The starting design is a 67-residue minibinder that lays its first helix across the helicase ATP-binding domain of zebrafish DNA excision repair protein ERCC-6-like. A short strand pairs with a strand of the target, and a second helix adds contacts alongside.

The target sequence is: SLYRDGRKGGILADDMGLGKTIQVISFLSGMYDAELANHTLLVMPTSLIKNWVREFAKWTPGMRVKEFHGSSKTERNRNLERIQRKGGVIITTYQMLINNYEQLGSNGHREFKWDYVILDEAHKIKTSSTKTAKSAHAIPAKNRVLLTGTPVQNNLREMWALFDFACQG

The starting binder is: SRELKRRRLILAYFALQFLKHLVSGEFPSEPESGDEGESEEERRAREAKMLRAAQARYDRALREYRQ

Predicted structure:
């Protein structure tokens, strides 16, 4: 089996205002363009939903992004089915993950395997880390990524310098 | 337009940086597993292909922005 103690993983360290949000969105855009991925489940605290939705619309308006949260079960089910069928990103909450992992991991008849399951800010959730981890691992996925933040200042400064230079020229 | 070229360049840059972090093990992640999963050599080949594609995408976006 694959080694699971985190040697193959890492922690995205960026809270300098360019954020892990744009990094993840740009990564997914590139992966989808290269046809290396087509289905992503992105899980976050409820308070971050609006920001992630806005950032996807800002940076990748052509990417199919649907929410799986809120009071309308019919709408959630429709959004999930559409993303599973056509590709794109499902944005959901930790509570929805915990309560609906069986549904998120199936297409109504068969197991459904996501290309990426990405957990944002898991440490901010009061739900047991064990229950959250069990739910996330119960969803079939090719890759599972945990995002936490620490500044990566050198990369951001290099990007800003390049960006400013390109804007002049 | 120049705004669209700038956006593509920013996206290509961040995608490359994120992929470098992912491949280097800076994120907790679990690659595909199972009896018929990747060997270590196959994983490295796939990661190298991903990095080359991301680098080429960035190089192209940069050239287009500078035109």
């Amino acid at each position: 089996s694959l080694y699971r103690d985190g040697r193959k993983g890492g922690i995205l360290a960026d809270d300098m205002g360019l954020g892990k949000t744009i990094q993840v969105i740009s990564f997914l855009s590139g992966m989808y363009d290269a046809e290396l991925a087509n289905h992503t489940l992105l899980v976050m605290p409820t308070s971050l939903i609006k920001n992630w939705v806005r950032e996807f619309a800002k940076w990748t308006p052509g990417m199919r992004v649907k929410e799986f949260h809120g009071s309308s079960k019919t709408e959630r089910n429709r959004n999930l089915e559409r993303i599973q069928r056509k590709g794109g990103v499902i944005i959901t909450t930790y509570q929805m993950l915990i309560n609906n992992y069986e549904q998120l991991g199936s297409n109504g008849h068969r197991e459904f395997k996501w290309d990426y399951v990405i957990l944002d800010e898991a440490h901010k959730i009061k739900t047991s880390s064990t229950k959250t981890a069990k739910s996330a691992h119960a969803i079939p996925a090719k890759n599972r990524v945990l995002l936490t933040g620490t500044p990566v200042q050198n990369n951001l400064r290099e990007m800003w310098a390049l960006f400013d230079f390109a804007c002049q020229g | 337009s120049r705004e669209l070229k700038r956006r593509r360049l920013i996206l290509a840059y961040f995608a490359l940086q994120f992929l470098k972090h992912l491949v280097s093990g800076e994120f907790p992640s679990e690659p595909e597993s199972g009896d018929e999963g990747e060997s270590e050599e196959e994983r490295r080949a796939r990661e190298a292909k991903m990095l080359r594609a991301a680098q080429a995408r960035y190089d192209r976006a940069l050239r287009e922005y500078r035109q």

On the first helix, binder I10, L11, F14, F18 and L22 cover a largely nonpolar surface that includes target I22, F27, W59 and L147. Binder P28, E30 and E32 form backbone hydrogen bonds with target L146, R144 and K142, while R57 on the second helix makes a salt bridge to target D33. All structures and outcomes here are computed predictions, not laboratory measurements. Each variant is built on, and compared with, the best design so far, called the incumbent.

What happens with Y to V at position 13 and F to A at position 18? The variant is predicted to bind worse. Both sit on the first helix, where Y13 rests against target M159 and F18 against Q23, V24, F27 and L147. Removing the rings plausibly costs nonpolar packing, but the variant cannot be placed reliably, and neither edit can be blamed alone.

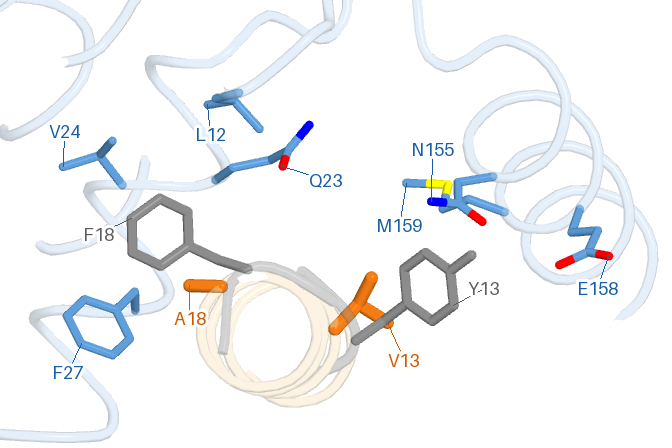
Binder F18 to A and Y13 to V, overlaid on the earlier pose near target F27 and M159, with old side chains gray, new ones orange and target residues blue. Only one of the repeated predictions is pictured each time, with dashes for its possible hydrogen bonds; the text follows the consensus of the predictions, so the two can differ.

How about Y to K at position 13 with F to Y at position 14? This pair is predicted to be neutral. The binder shifts, and K13 gives up the contact with target M159. Y14 keeps an aromatic ring against target I22 and Q23, though it no longer reaches L156.

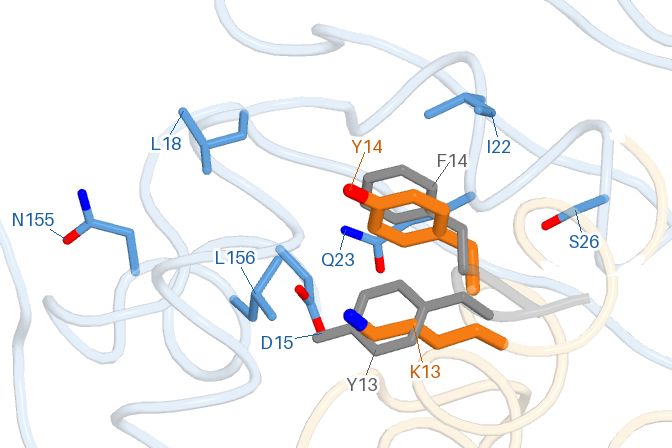
Binder F14 to Y and Y13 to K, near target I22, Q23 and L156.

What comes of E to G at position 32 and R to L at position 57? The result is a predicted loss. In the incumbent, these loop and second-helix residues form salt bridges with target K113 and D33. Neither replacement carries a charge, and glycine may also loosen the loop, but there is no dependable pose to check this against.

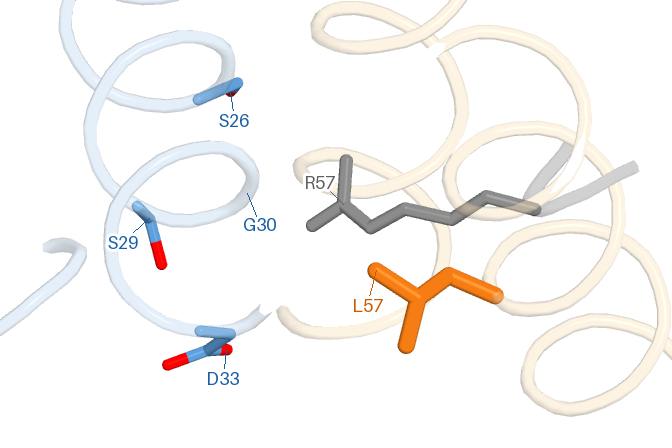
Binder R57 to L, near target S29, G30 and D33.

What does F to I at position 27 do? It is expected to make a far stronger binder, and becomes the incumbent. The old loop phenylalanine leans on target L147, whereas isoleucine only grazes V145, L146 and L147. The pose moves, and binder R7 gains a hydrogen bond to the backbone of target K58. Such light contacts hardly explain the size of the gain, although the smaller side chain may let the binder settle better.

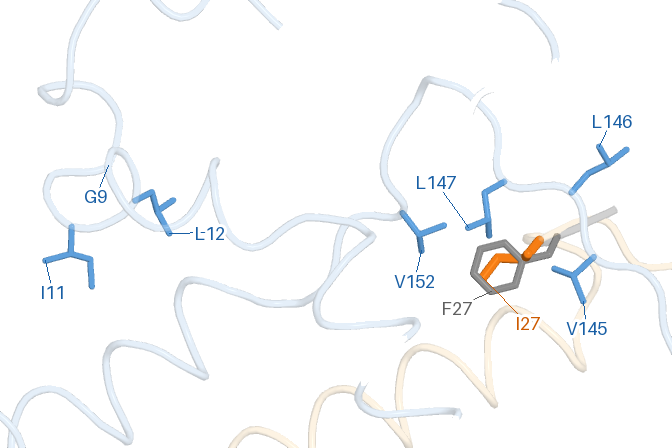
Binder F27 to I, beside target V145, L146 and L147.

And I to L at position 27? This is a large predicted loss. Leucine holds none of isoleucine's light contacts with the target strand, and the binder moves, bringing its L11 against target T60. The side chains are equal in size, so shape probably matters: isoleucine branches closer to the backbone and may hold the loop differently.

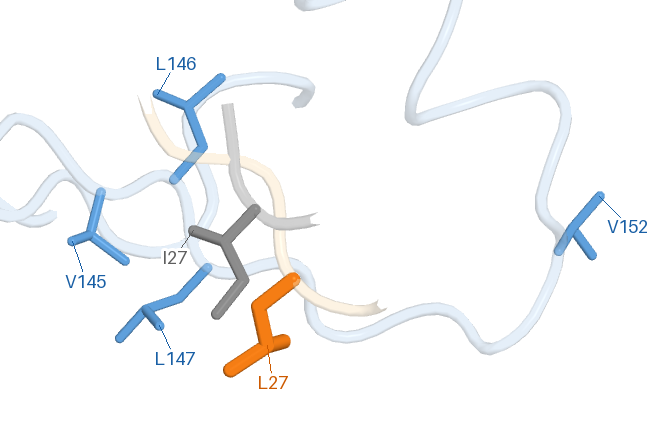
Binder I27 to L, with target V145, L147 and V152.

How does H to R at position 21 fare alongside S to T at position 29? The variant is expected to be a weaker binder. On the first helix, H21 has no stable partner, while arginine skims target D15, M16 and Q23. Threonine keeps the strand's contact with target V145. The pose changes and binder E32 loses its backbone bond to target K142, a possible cost that could stem from either edit.

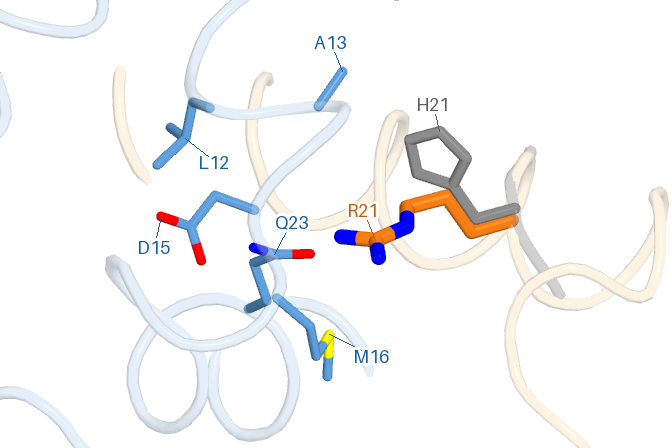
Binder H21 to R near target D15, M16 and Q23, with the old binder overlaid on the new pose.

What follows from A to W at position 15? The design is predicted to bind far worse. Alanine tucks the first helix against target S26, whereas tryptophan reaches F27, G30 and M31. Its bulk appears to displace the helix: binder F18 loses target Q23, V24 and L147, and binder R7 ends up near the similarly charged target K58.

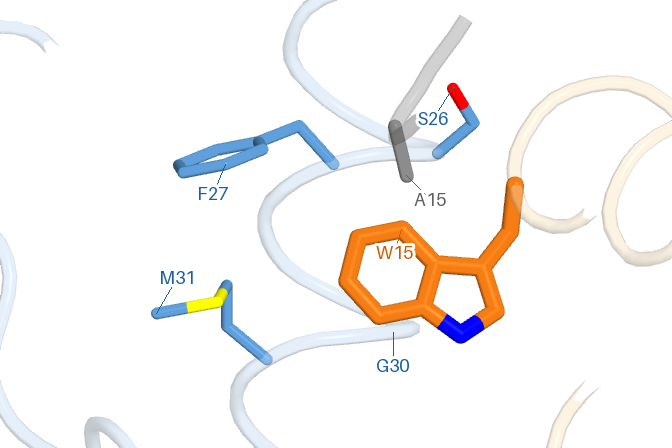
Binder A15 to W, among target S26, F27, G30 and M31.

What about I to Q at position 27? This edit is predicted to be strongly deleterious. Isoleucine's light touch on target V145, L146 and L147 gives way to a complex with no trustworthy pose. A flexible, polar side chain seems a poor match for this nonpolar stretch.

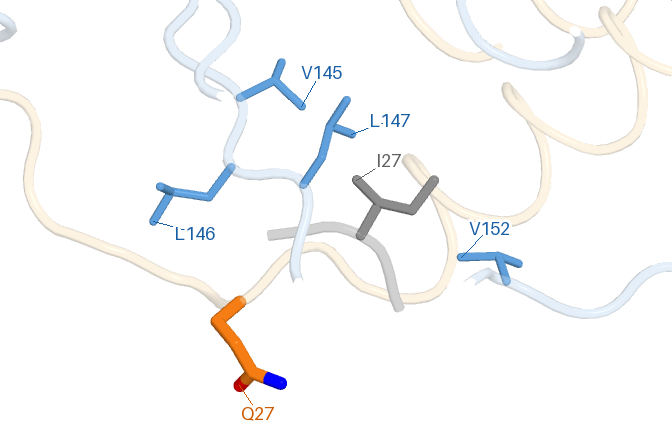
Binder I27 to Q, overlaid on the earlier pose beside target V145, L146 and L147.

What is the effect of F to N at position 14 with Q to F at position 17? It is a predicted gain, and both edits join the incumbent. N14 stays against target I22 and Q23, loses M159 and hydrogen bonds to N154. One helical turn along, Q17 has no lasting contact, but F17 meets target Q23, V152, Q153 and N154. Relocating the ring may cover this surface better, though the edits cannot be credited separately.

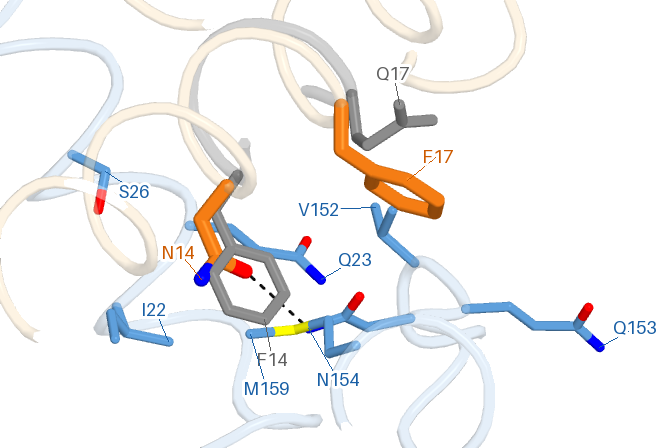
Binder F14 to N and Q17 to F, with target Q23, V152 and N154.

Does Y to W at position 58 matter? It is predicted to be neutral. The second-helix tyrosine lies against target L162, which tryptophan merely brushes. Binder R57 gains hydrogen bonds to target S26 and S29 while binder N14 loses its bond to N154, so the changes may offset each other.

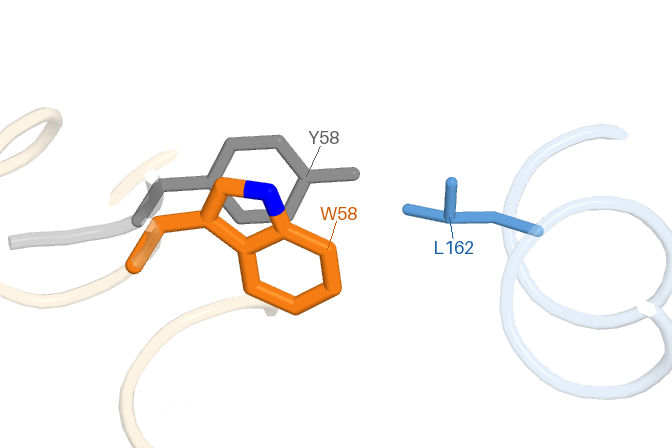
Binder Y58 to W, next to target L162.

What happens with R to L at position 6 and L to A at position 19? Predicted binding is about the same. Early in the first helix, R6's contact with target F163 gives way to a faint one between leucine and target A166. A19 still meets target F27, suggesting that a small side chain can serve there.

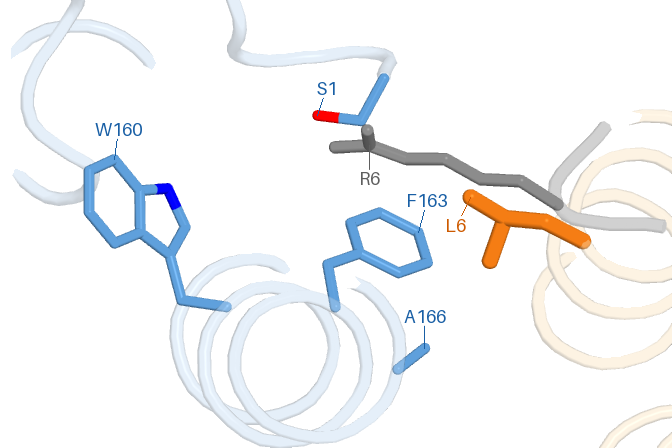
Binder R6 to L, near target F163 and A166.

How does Y to F at position 65 turn out? The variant is expected to bind about as well as the incumbent. Near the end of the second helix, the ring keeps target F163 and loses A166, so the tyrosine hydroxyl appears dispensable.

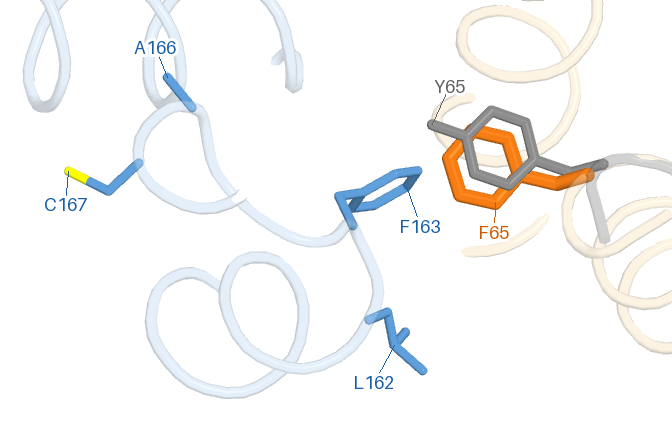
Binder Y65 to F, with target F163 and A166.

What of P to Y at position 28 with Y to L at position 58? Together they are predicted to be neutral. Y28 preserves the loop's backbone bond to target L146 and adds packing there, while L58 loses touch with target L162. Either both edits matter little or their effects cancel.

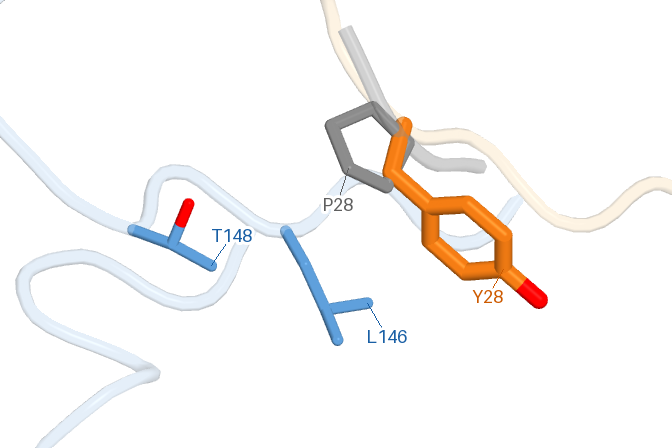
Binder P28 to Y, beside target L146 and T148.

What does E to G at position 30 bring? It brings a predicted loss. The strand keeps its backbone bond to target R144 but loses glutamate's hydrogen bond and packing with H137. The binder also shifts, taking its R6, L9 and I10 off target F163. Both the missing side chain and glycine's flexibility could contribute.

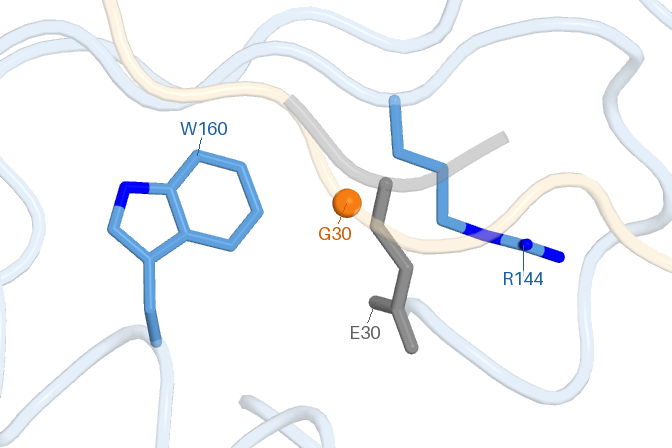
Binder E30 to G with target R144 and W160, the old binder overlaid on the new pose.

And L to F at position 19? This variant is predicted to bind worse. Both side chains reach from the first helix to target F27. Elsewhere, binder N14 gains a bond to the backbone of target G17, and binder Y65 loses target A166. These contacts offer no clear explanation, though a rigid ring may fit less easily than leucine or alanine.

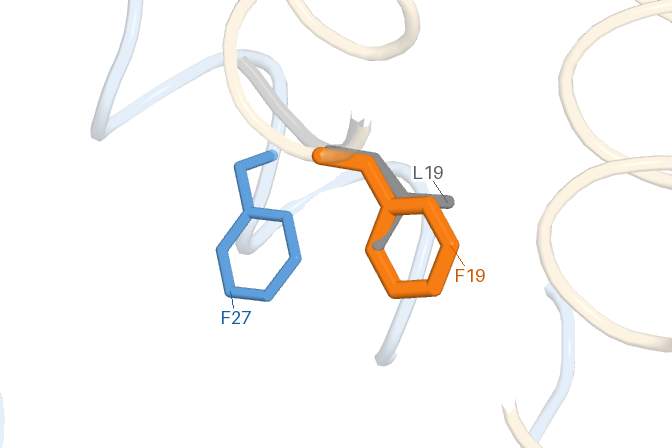
Binder L19 to F, against target F27.

How does A to L at position 54 fare? It is predicted to be beneficial, and is carried into the incumbent. Alanine makes no consistent contact from the second helix, but leucine reaches target G30. Glycine has no side chain, so it plausibly leaves a space that leucine can fill. Binder L11 and Y13 also pick up target T60 and L162, respectively.

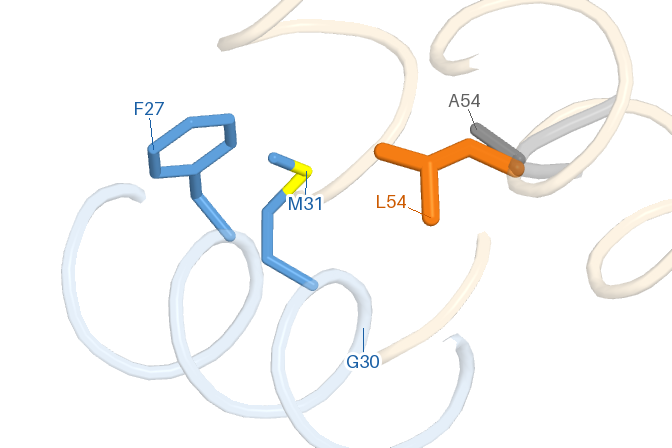
Binder A54 to L, near target F27, G30 and M31.

What results from F to L at position 18 with L to R at position 19? The variant is expected to be a far weaker binder. In the incumbent, both residues touch target F27, and F18 also meets Q23, V24 and L147. No reliable pose emerges after the edits. Shrinking the central side chain, putting a charge beside a nonpolar patch, or both could be responsible.

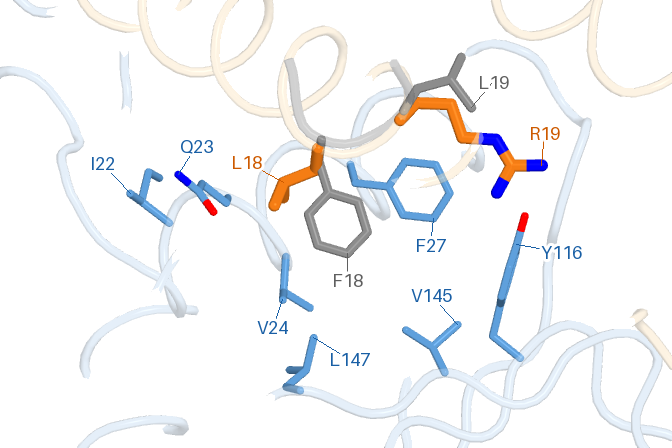
Binder F18 to L and L19 to R, overlaid on the earlier pose near target V24, F27 and L147.

What about H to I at position 21? The edit is predicted to be deleterious. In this incumbent the histidine rests on target V152, whereas isoleucine finds no regular partner. The pose shifts, separating binder L9 and I10 from target F163 and binder Y58 from target L162. Extra hydrophobicity seems no substitute for histidine's fit.

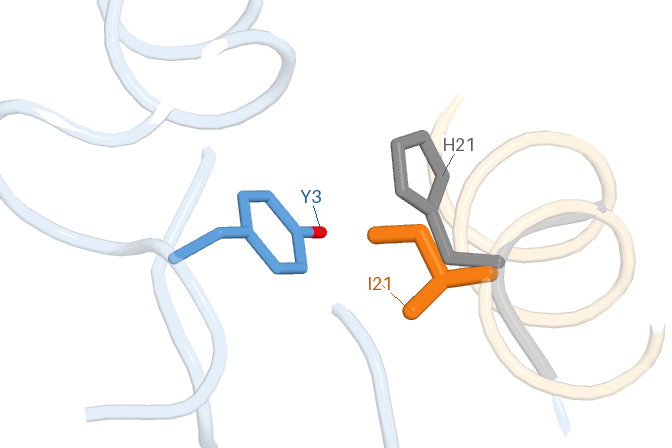
Binder H21 to I with target Y3, the old binder overlaid on the new pose.

What happens with E to N at position 32 and Y to F at position 65? Predicted binding is essentially unchanged. N32 gives up the salt bridge to target K113, yet lies against K113, A141 and K142 and keeps the backbone bond to K142. F65 loses only a glancing contact with target F163. The charge at position 32 therefore looks optional.

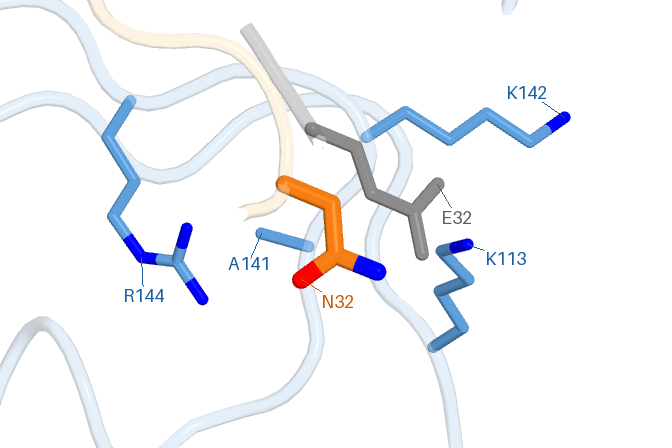
Binder E32 to N, beside target K113, A141 and K142.

The best design overall combines F to N at position 14, Q to F at position 17, F to I at position 27 and A to L at position 54. It is predicted to bind far better than the start, with a confidently modelled interface in which binder I27 rests on target V152 and binder N14 bonds to the backbone of target G17.

Its sequence is: SRELKRRRLILAYNALFFLKHLVSGEIPSEPESGDEGESEEERRAREAKMLRALQARYDRALREYRQ

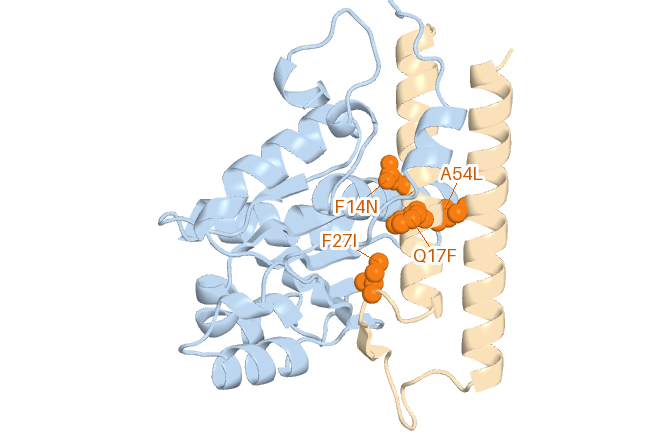
The whole final complex, with the target pale blue, the binder pale orange and side chains that differ from the start as orange spheres.

For this target, the predictions favor a closely fitted, mostly nonpolar first helix. Binder F18 sits over target V24, F27 and L147, supported by a small A15, the pairing of N14 with F17, histidine at position 21 and a modest aliphatic residue at 19. In the binder's loop, position 27 strongly favors isoleucine over phenylalanine, leucine or glutamine. The strand does best with its backbone pairing intact and E30 reaching target H137. On the second helix, leucine at 54 covers target G30, beside the retained salt bridge from R57 to target D33.

Binder positions 6, 13, 28, 58 and 65 appear more forgiving, as does 32 when its backbone bond survives, although much of that evidence comes from paired edits. The predictions argue against bulk at binder position 15, a ring at 19, isoleucine at 21 and glycine at 30, and against the combinations that remove F18 or R57.